# Designing an antibody against an acyl carrier protein

A serine between an aspartate and a leucine, where a loop enters a helix, marks this site on an acyl carrier protein from Mycoplasmatota. All structures are computed, and every statement about binding rests on a prediction, not a measurement.

Target: MKKLIYDKLRSFTNKSFKDDDDIYSIGIDSLDFVELITDVEEKYKIEITDEELLKVKTVKDVVDLIESKLQK

Starting antibody Fv: VH: EVKLEESGGGLVQPGGSMKLSCVASGFTSSIYAINWVRQSPEKGLEWVAEIVFYGSGTVTYYAESVKGRFTISSDKSKRSVYLQMNNLRAEDTGIYFCSLYEEKFLYWGQGTLVTVSS VL: QAVVTQESALTTSPGETVTLTCRSSTGAVSSSNSVNWVQEKPDHLFTGLIGGTSNRFPGVPARFSGSLIGDKAALTITGAQTDDEAIYFCALPLFQGIVFGGGTKLTVL

Modelled complex:
């Protein structure tokens, strides 16, 4: 899961990043982000609310959010 | 052709409220954003708020300078986005633009003037 | 937060090639596929020129081109015209919102 999310994020930016980087600072825009979320929702049949999206601050938060949805 | 039309600006006293409207049309993507951007001589162009439309939902974001005072909302049936501005301050004075961000292109309306003055 | 920096003013002549640059404090501009260049003419008339870092808006003359050069985004006007005299803003859409440069006043003499 982490590798898939990282590969999608790398398709939006050529800037290096790691888990504790602020998602704001890695060179993606808001449409890139919601495109990732939409793709994951469709592929894994999960739903991520706008309230949950607003809590995302780091690259790790994106990974943790998606993994938490898959365990349910 | 993308078309953006802002309205609702005017003169308001400090502490007052105002609601801006944006009608947006002429685009086809299901993933897009509408931004409010303001221009002033002191700060130049300044992003204010964003509503992102994607699939089944929306998400909204605010500049720190307006968080808690401004609310962005939409009415899909009217192709409209709104900016409710409360507790206005002199530094909120500027020309407010509605801007569509779609497929990496940022489109601009004509702007509406907001003046916050005693 | 990222700070986007542009030249405050540039002067060119009709027929000359001029390049305007845009740099971010975080390097986000040089890694972006989202850079927009916007022209402002009197009275607060904003017209998009370049989106997606290098793609012209429909109807924008071919003399305008966008690119990445080193750590900067660049707007190049090949064969400047007198009516290209304007203020040019670099806009960087980010994860939340947009960061704007201060604008470059281009004078064509």
């Amino acid at each position: 899961m982490k590798k898939l999310i990282y590969d999608k994020l790398r398709s939006f930016t050529n800037k290096s990043f790691k888990d504790d980087d602020d998602i704001y600072s890695i060179g993606i825009d808001s449409l890139d982000f919601v495109e990732l979320i939409t793709d994951v929702e469709e592929k894994y049949k999960i739903e991520i609310t706008d309230e949950e999206l607003l809590k995302v601050k780091t690259v790790k938060d994106v990974v943790d959010l998606i993994e938490s949805k898959l365990q349910k | 052709e993308v078309k953006l039309e802002e309205s609702g600006g005017g003169l308001v006293q400090p502490g007052g409220s105002m609601k801006l409207s944006c009608v947006a049309s002429g685009f086809t993507s299901s993933i897009y954003a509408i931004n409010w951007v303001r221009q002033s001589p002191e700060k130049g162009l300044e992003w204010v708020a964003e509503i992102v439309f994607y699939g089944s939902g929306t998400v909204t974001y605010y500049a720190e300078s307006v968080k808690g005072r401004f609310t962005i909302s939409s009415d899909k049936s009217k192709r409209s986005v709104y900016l409710q501005m409360n507790n206005l301050r002199a530094e909120d004075t500027g020309i407010y633009f509605c801007s569509l961000y779609e497929e990496k292109f940022l489109y601009w309306g004509q702007g509406t003037l907001v003046t916050v003055s005693s | 937060q990222a700070v986007v920096t542009q030249e405050s003013a540039l002067t060119t002549s009709p027929g000359e090639t001029v390049t305007l640059t845009c740099r971010s404090s975080t390097g986000a501009v040089s890694s972006s596929n989202s850079v927009n260049w916007v022209q402002e003419k009197p009275d607060h008339l904003f017209t998009g020129l370049i989106g997606g870092t290098s793609n012209r808006f429909p109807g924008v003359p071919a003399r305008f081109s966008g690119s990445l050069i080193g750590d900067k985004a660049a707007l190049t006007i090949t064969g400047a015209q007198t009516d290209d005299e304007a203020i040019y803003f670099c806009a960087l859409p980010l994860f939340q919102g947009i960061v704007f440069g201060g604008g470059t006043k281009l004078t064509v003499l």

Numbering runs sequentially along each chain. Each candidate is built on and compared with the template, the best design so far.

## Candidate 1

Problem: What does heavy-chain Y101V with light-chain L94F do, in CDR-H3 and CDR-L3?

Solution: Predicted binding is far weaker. Heavy-chain Val101 still packs against target Leu31 but loses the tyrosine's hydrogen bond and packing with Asp29. Light-chain Phe94 gives up the leucine's contact with target Tyr24 and its backbone bond to Ser30. Either loss could matter.

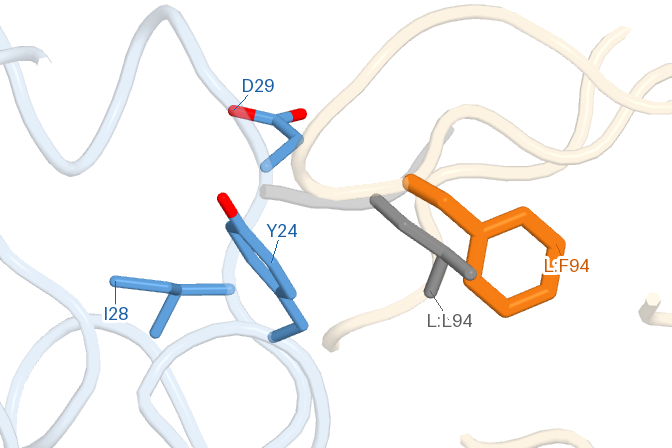
Light-chain L94F near target Tyr24, Ile28 and Asp29, with the old side chain gray, the new one orange and target residues blue. Here and below, any dashes link polar atoms that lie close in one sampled model; the text counts only contacts that most of the models share.

## Candidate 2

Problem: How does heavy-chain E102V with light-chain L94S fare, in the same loops?

Solution: It ranks far worse. Heavy-chain Glu102 only grazes target Leu31 in the template, while light-chain Leu94 meets Tyr24 and Ser30. The candidate cannot be placed reliably, so contacts offer no explanation.

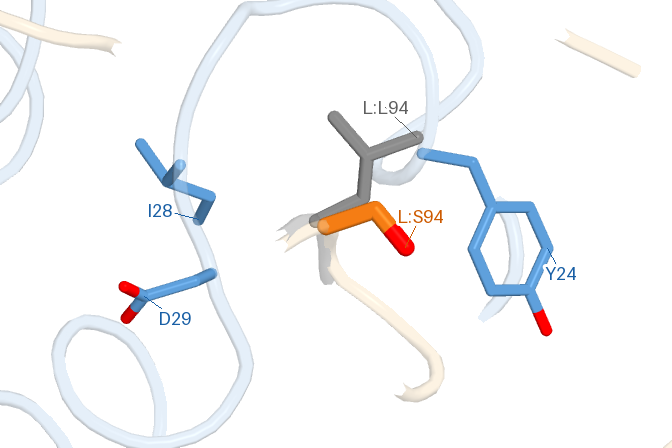
Light-chain L94S near target Tyr24, Ile28 and Asp29.

## Candidate 3

Problem: What follows from heavy-chain Y54M in CDR-H2 with light-chain S31H in CDR-L1?

Solution: The pair is predicted to weaken binding. Heavy-chain Met54 covers target Val34 and Leu53, as the tyrosine does. Light-chain His31 loses a faint contact with target Asn14, and light-chain Ser34 no longer bonds to Asp29, so the cost may lie in CDR-L1.

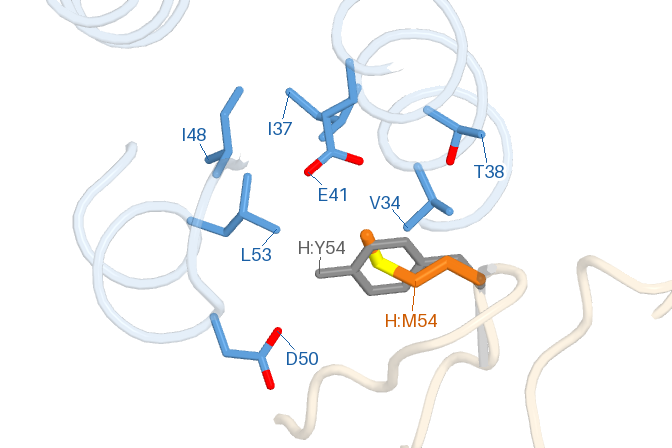
Heavy-chain Y54M among target residues including Val34, Asp50 and Leu53.

## Candidate 4

Problem: What about light-chain N33D/F95L, in CDR-L1 and CDR-L3?

Solution: Predicted binding is stronger, and this becomes the template. Light-chain Asp33 forms a salt bridge with target Lys15, where the asparagine has no lasting contact. Light-chain Leu95 keeps the phenylalanine's packing with target Ile23, Tyr24 and Phe33 and its backbone bond to Ile28, adding Asp29 and Ser30. Together these apparently outweigh losing the light-chain Ser34 bond to target Asp29 and light-chain Leu94's contact with Tyr24.

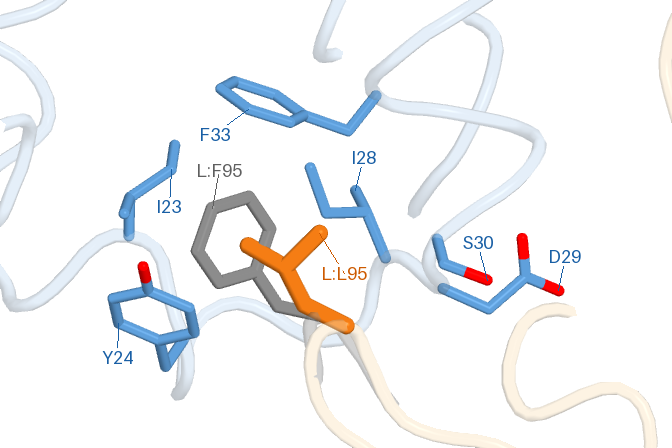
Light-chain F95L among target residues including Ile23, Tyr24 and Phe33.

## Candidate 5

Problem: How does heavy-chain S56N in CDR-H2 with light-chain L95R compare?

Solution: It is expected to reduce affinity greatly. Heavy-chain Asn56 drops the serine's hydrogen bond to target Glu41. Light-chain Arg95 gains hydrogen bonds to target Tyr24 and the Val56 backbone but stops packing against Asp29 and Ser30. A charge probably suits this largely hydrophobic patch poorly.

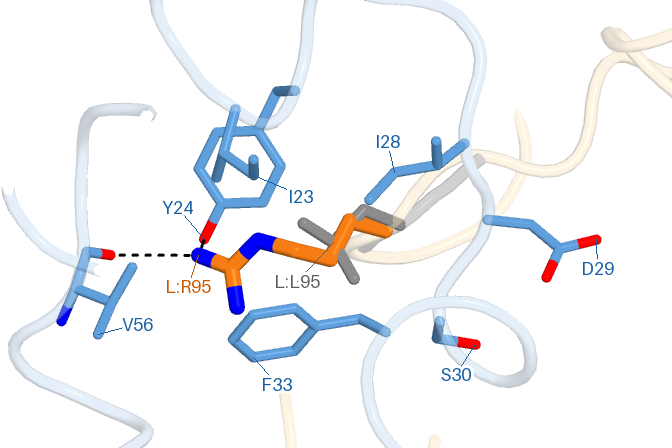
Light-chain L95R among target residues including Tyr24, Phe33 and Val56.

## Candidate 6

Problem: What happens with heavy-chain S56Y and light-chain L94S?

Solution: The candidate ranks worse. Heavy-chain Tyr56 also forfeits the bond to target Glu41. Light-chain Ser94 keeps the backbone bond to target Ser30, so the missing Glu41 bond or the lost leucine bulk may be responsible.

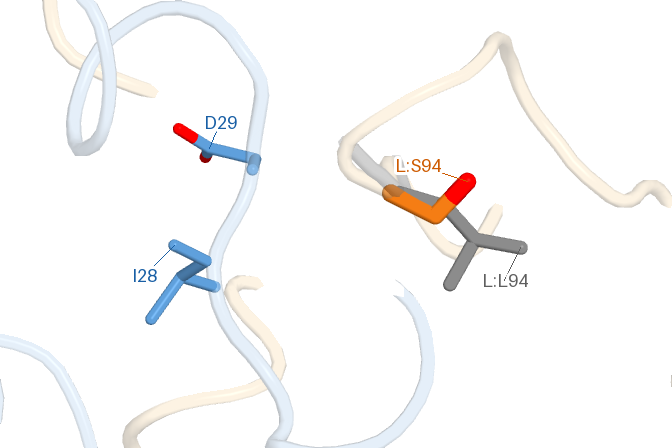
Light-chain L94S near target Ile28 and Asp29.

## Candidate 7

Problem: What is the effect of heavy-chain Y32V in CDR-H1 with light-chain A28I in CDR-L1?

Solution: The pair is predicted to be neutral, and the template stays. Before and after, heavy-chain position 32 only brushes target Leu31, and light-chain position 28 only brushes Lys15. Both seem peripheral.

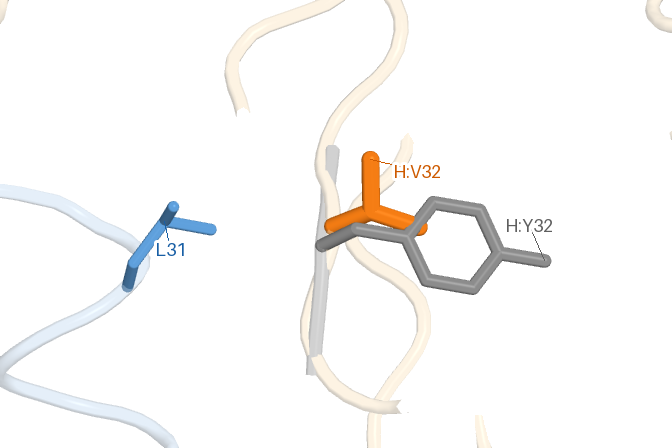
Heavy-chain Y32V beside target Leu31.

## Candidate 8

Problem: How does heavy-chain Y32H/G55K fare, in CDR-H1 and CDR-H2?

Solution: It is predicted to be strongly deleterious. The original residues lie at the rim, near target Leu31 and Thr38 respectively, yet no dependable pose emerges. CDR-H2 may need glycine's backbone freedom, though contacts cannot show this.

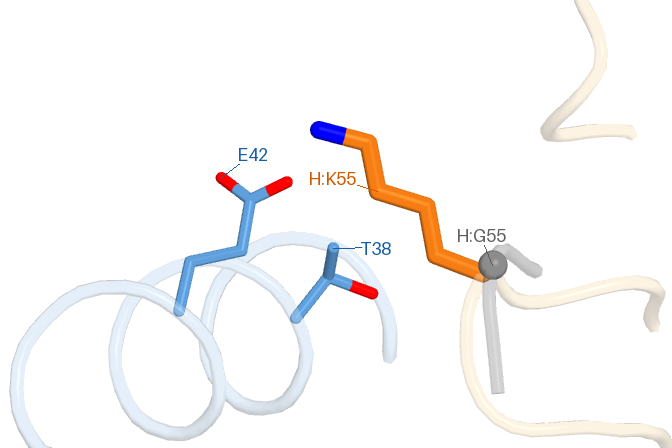
Heavy-chain G55K near target Thr38 and Glu42, with the variant laid onto the template's pose.

## Candidate 9

Problem: What does heavy-chain Y101R with light-chain L95D do?

Solution: Predicted binding is much weaker. Heavy-chain Arg101 trades the tyrosine's bond and packing with target Asp29 for a salt bridge, and bonds to Ser30. Light-chain Asp95, however, loses all the leucine's steady contacts, and heavy-chain Val59 and Tyr61 leave target Asp50 and Leu54. New polar bonds seem a poor exchange for that packing.

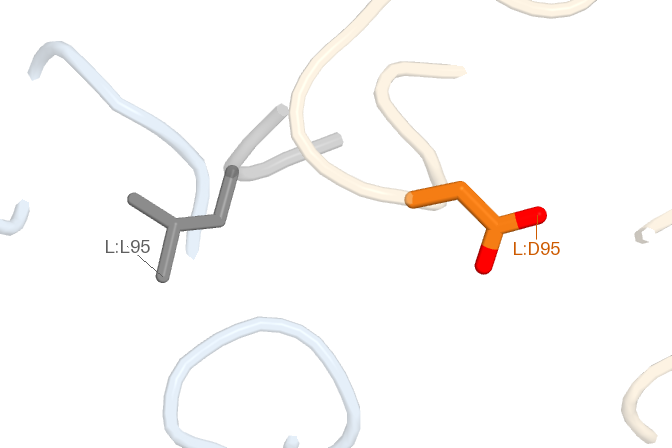
Light-chain L95D, with the old binder laid onto the new pose and no target residue close enough to draw.

## Candidate 10

Problem: What comes of light-chain S31H/Q96R, in CDR-L1 and CDR-L3?

Solution: This ranks far worse. Light-chain Arg96 packs against target Tyr24 like the glutamine and adds a hydrogen bond. But light-chain His31 again loses touch with target Asn14, light-chain Ser32 loses its bond to that residue's backbone, and heavy-chain Ile31 and Val59 leave Leu31 and Asp50. The larger side chains may shift the fit.

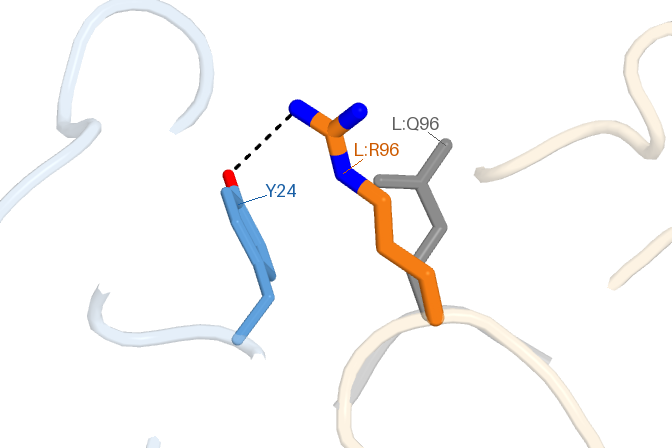
Light-chain Q96R beside target Tyr24.

## Candidate 11

Problem: How does heavy-chain G55K/Y101S compare?

Solution: It is predicted to weaken binding sharply. Heavy-chain Lys55 grazes target Glu42 instead of Thr38, without a salt bridge. Heavy-chain Ser101 loses target Asp29 and hardly reaches Leu31. The tyrosine's combination of ring and hydroxyl looks hard to replace, although it is never changed alone.

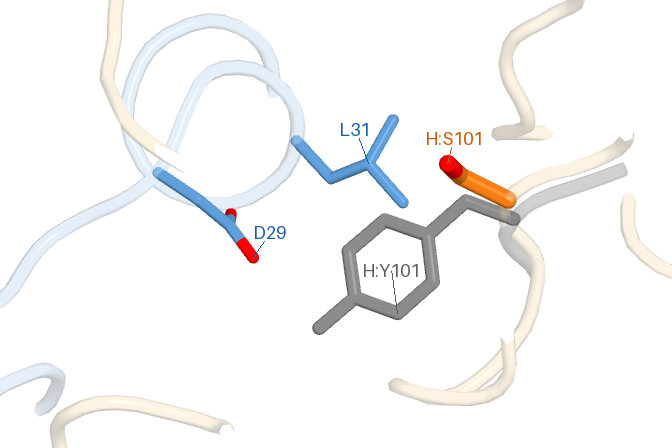
Heavy-chain Y101S near target Asp29 and Leu31.

## Candidate 12

Problem: What about heavy-chain K104P in CDR-H3 with light-chain L94Y?

Solution: Predicted binding is far weaker, with no trustworthy pose. Proline cannot reproduce heavy-chain Lys104's salt bridges to target Asp29 and Asp32. An aromatic ring at light-chain position 94 might also disturb the backbone bond to target Ser30, which the Phe94 candidate lacks.

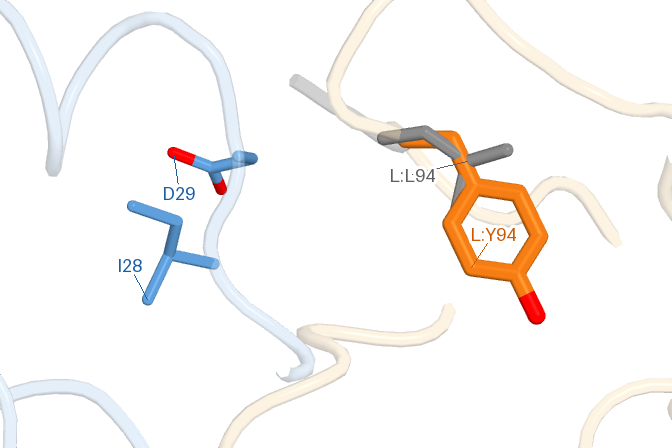
Light-chain L94Y near target Ile28 and Asp29, with the variant laid onto the template's pose.

## Candidate 13

Problem: What follows from heavy-chain G57S in CDR-H2 with light-chain S30T in CDR-L1?

Solution: The pair is expected to enhance affinity and becomes the template. Light-chain Thr30 hydrogen-bonds to target Asn14, which the serine only skims along with Lys15. Its branched side chain may hold the hydroxyl in place. Heavy-chain position 57 has no steady contact either way, so its share is unclear.

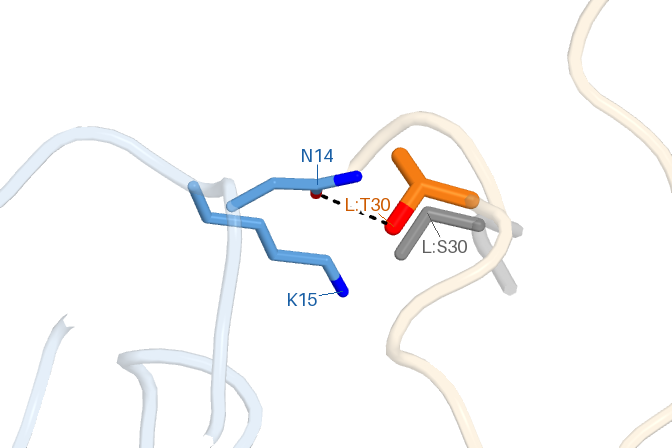
Light-chain S30T near target Asn14 and Lys15.

## Candidate 14

Problem: What does light-chain V29I/L94I do, in CDR-L1 and CDR-L3?

Solution: It ranks about the same and is not carried forward. Light-chain position 29 has no lasting target contact with either residue. Light-chain Ile94 preserves the backbone bond to target Ser30 and adds another, without predicted gain. A leucine-sized aliphatic side chain seems tolerated here.

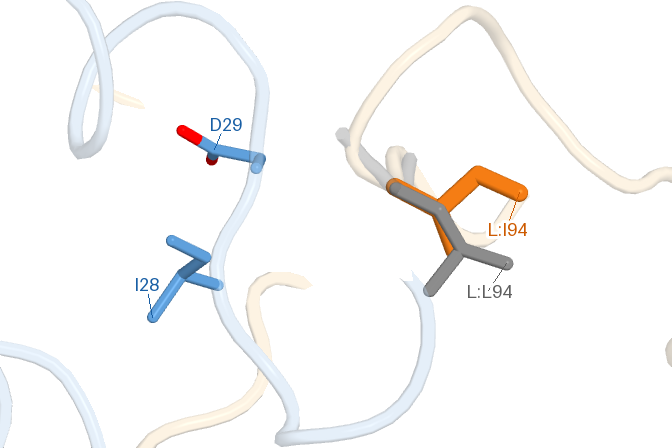
Light-chain L94I near target Ile28 and Asp29.

## Candidate 15

Problem: How does light-chain V29I/Q96G fare?

Solution: It is predicted to strengthen binding and becomes the template. Light-chain Ile29 again makes no steady contact. Light-chain Gly96 gives up the glutamine's packing with target Tyr24 and bonds to Ser30 through its backbone. Heavy-chain Tyr61 now packs against target Tyr24, and light-chain Ser32 against Asn14. Removing the side chain plausibly allows a closer fit.

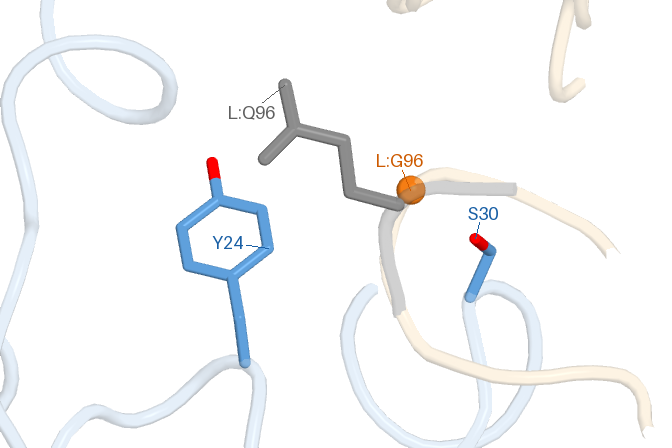
Light-chain Q96G near target Tyr24 and Ser30.

## The final design

Candidate 15 is the best overall, ranking far better than the start, with a confidently predicted interface. It carries heavy-chain G57S and light-chain V29I/S30T/N33D/F95L/Q96G.

Final sequence: VH: EVKLEESGGGLVQPGGSMKLSCVASGFTSSIYAINWVRQSPEKGLEWVAEIVFYGSSTVTYYAESVKGRFTISSDKSKRSVYLQMNNLRAEDTGIYFCSLYEEKFLYWGQGTLVTVSS VL: QAVVTQESALTTSPGETVTLTCRSSTGAITSSDSVNWVQEKPDHLFTGLIGGTSNRFPGVPARFSGSLIGDKAALTITGAQTDDEAIYFCALPLLGGIVFGGGTKLTVL

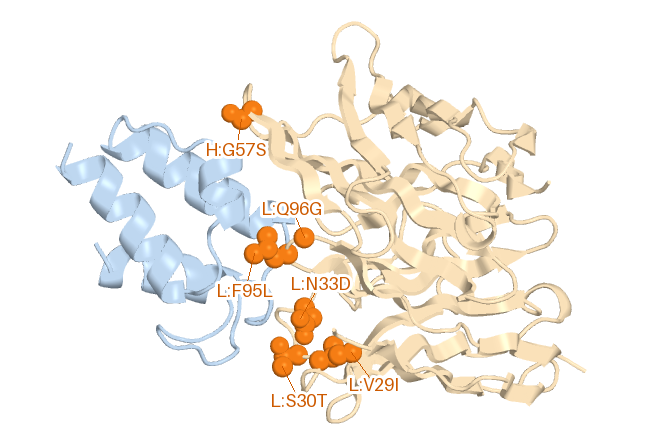
The final complex, with the target pale blue, the binder pale orange and side chains that differ from the start as orange spheres.

## What this target wants

The predictions favor surrounding target Ser30 with hydrogen bonds from heavy-chain Glu50 and the backbone of light-chain positions 94 and 96, with leucine or isoleucine at 94 and glycine at 96. Target Asp29 and Asp32 are matched by positively charged heavy-chain Lys104, while heavy-chain Tyr101 bonds to Asp29 and covers Leu31.

Hydrophobic side chains suit the nearby surfaces: light-chain Leu95 against target Ile23, Tyr24 and Phe33, and heavy-chain Ile31, Val52, Tyr54, Val59 and Tyr61 across target Leu31, Val34 and Leu54. The target loop from Thr13 to Lys15 favors small hydroxyl residues at light-chain positions 30 to 32 and an aspartate at 33.

The predictions disfavor light-chain designs with a charge at 95, an aromatic ring or serine at 94, histidine at 31 or arginine at 96, and heavy-chain designs that replace Gly55, Ser56, Tyr101 or Lys104. Because substitutions come in pairs, each single-position preference remains an inference.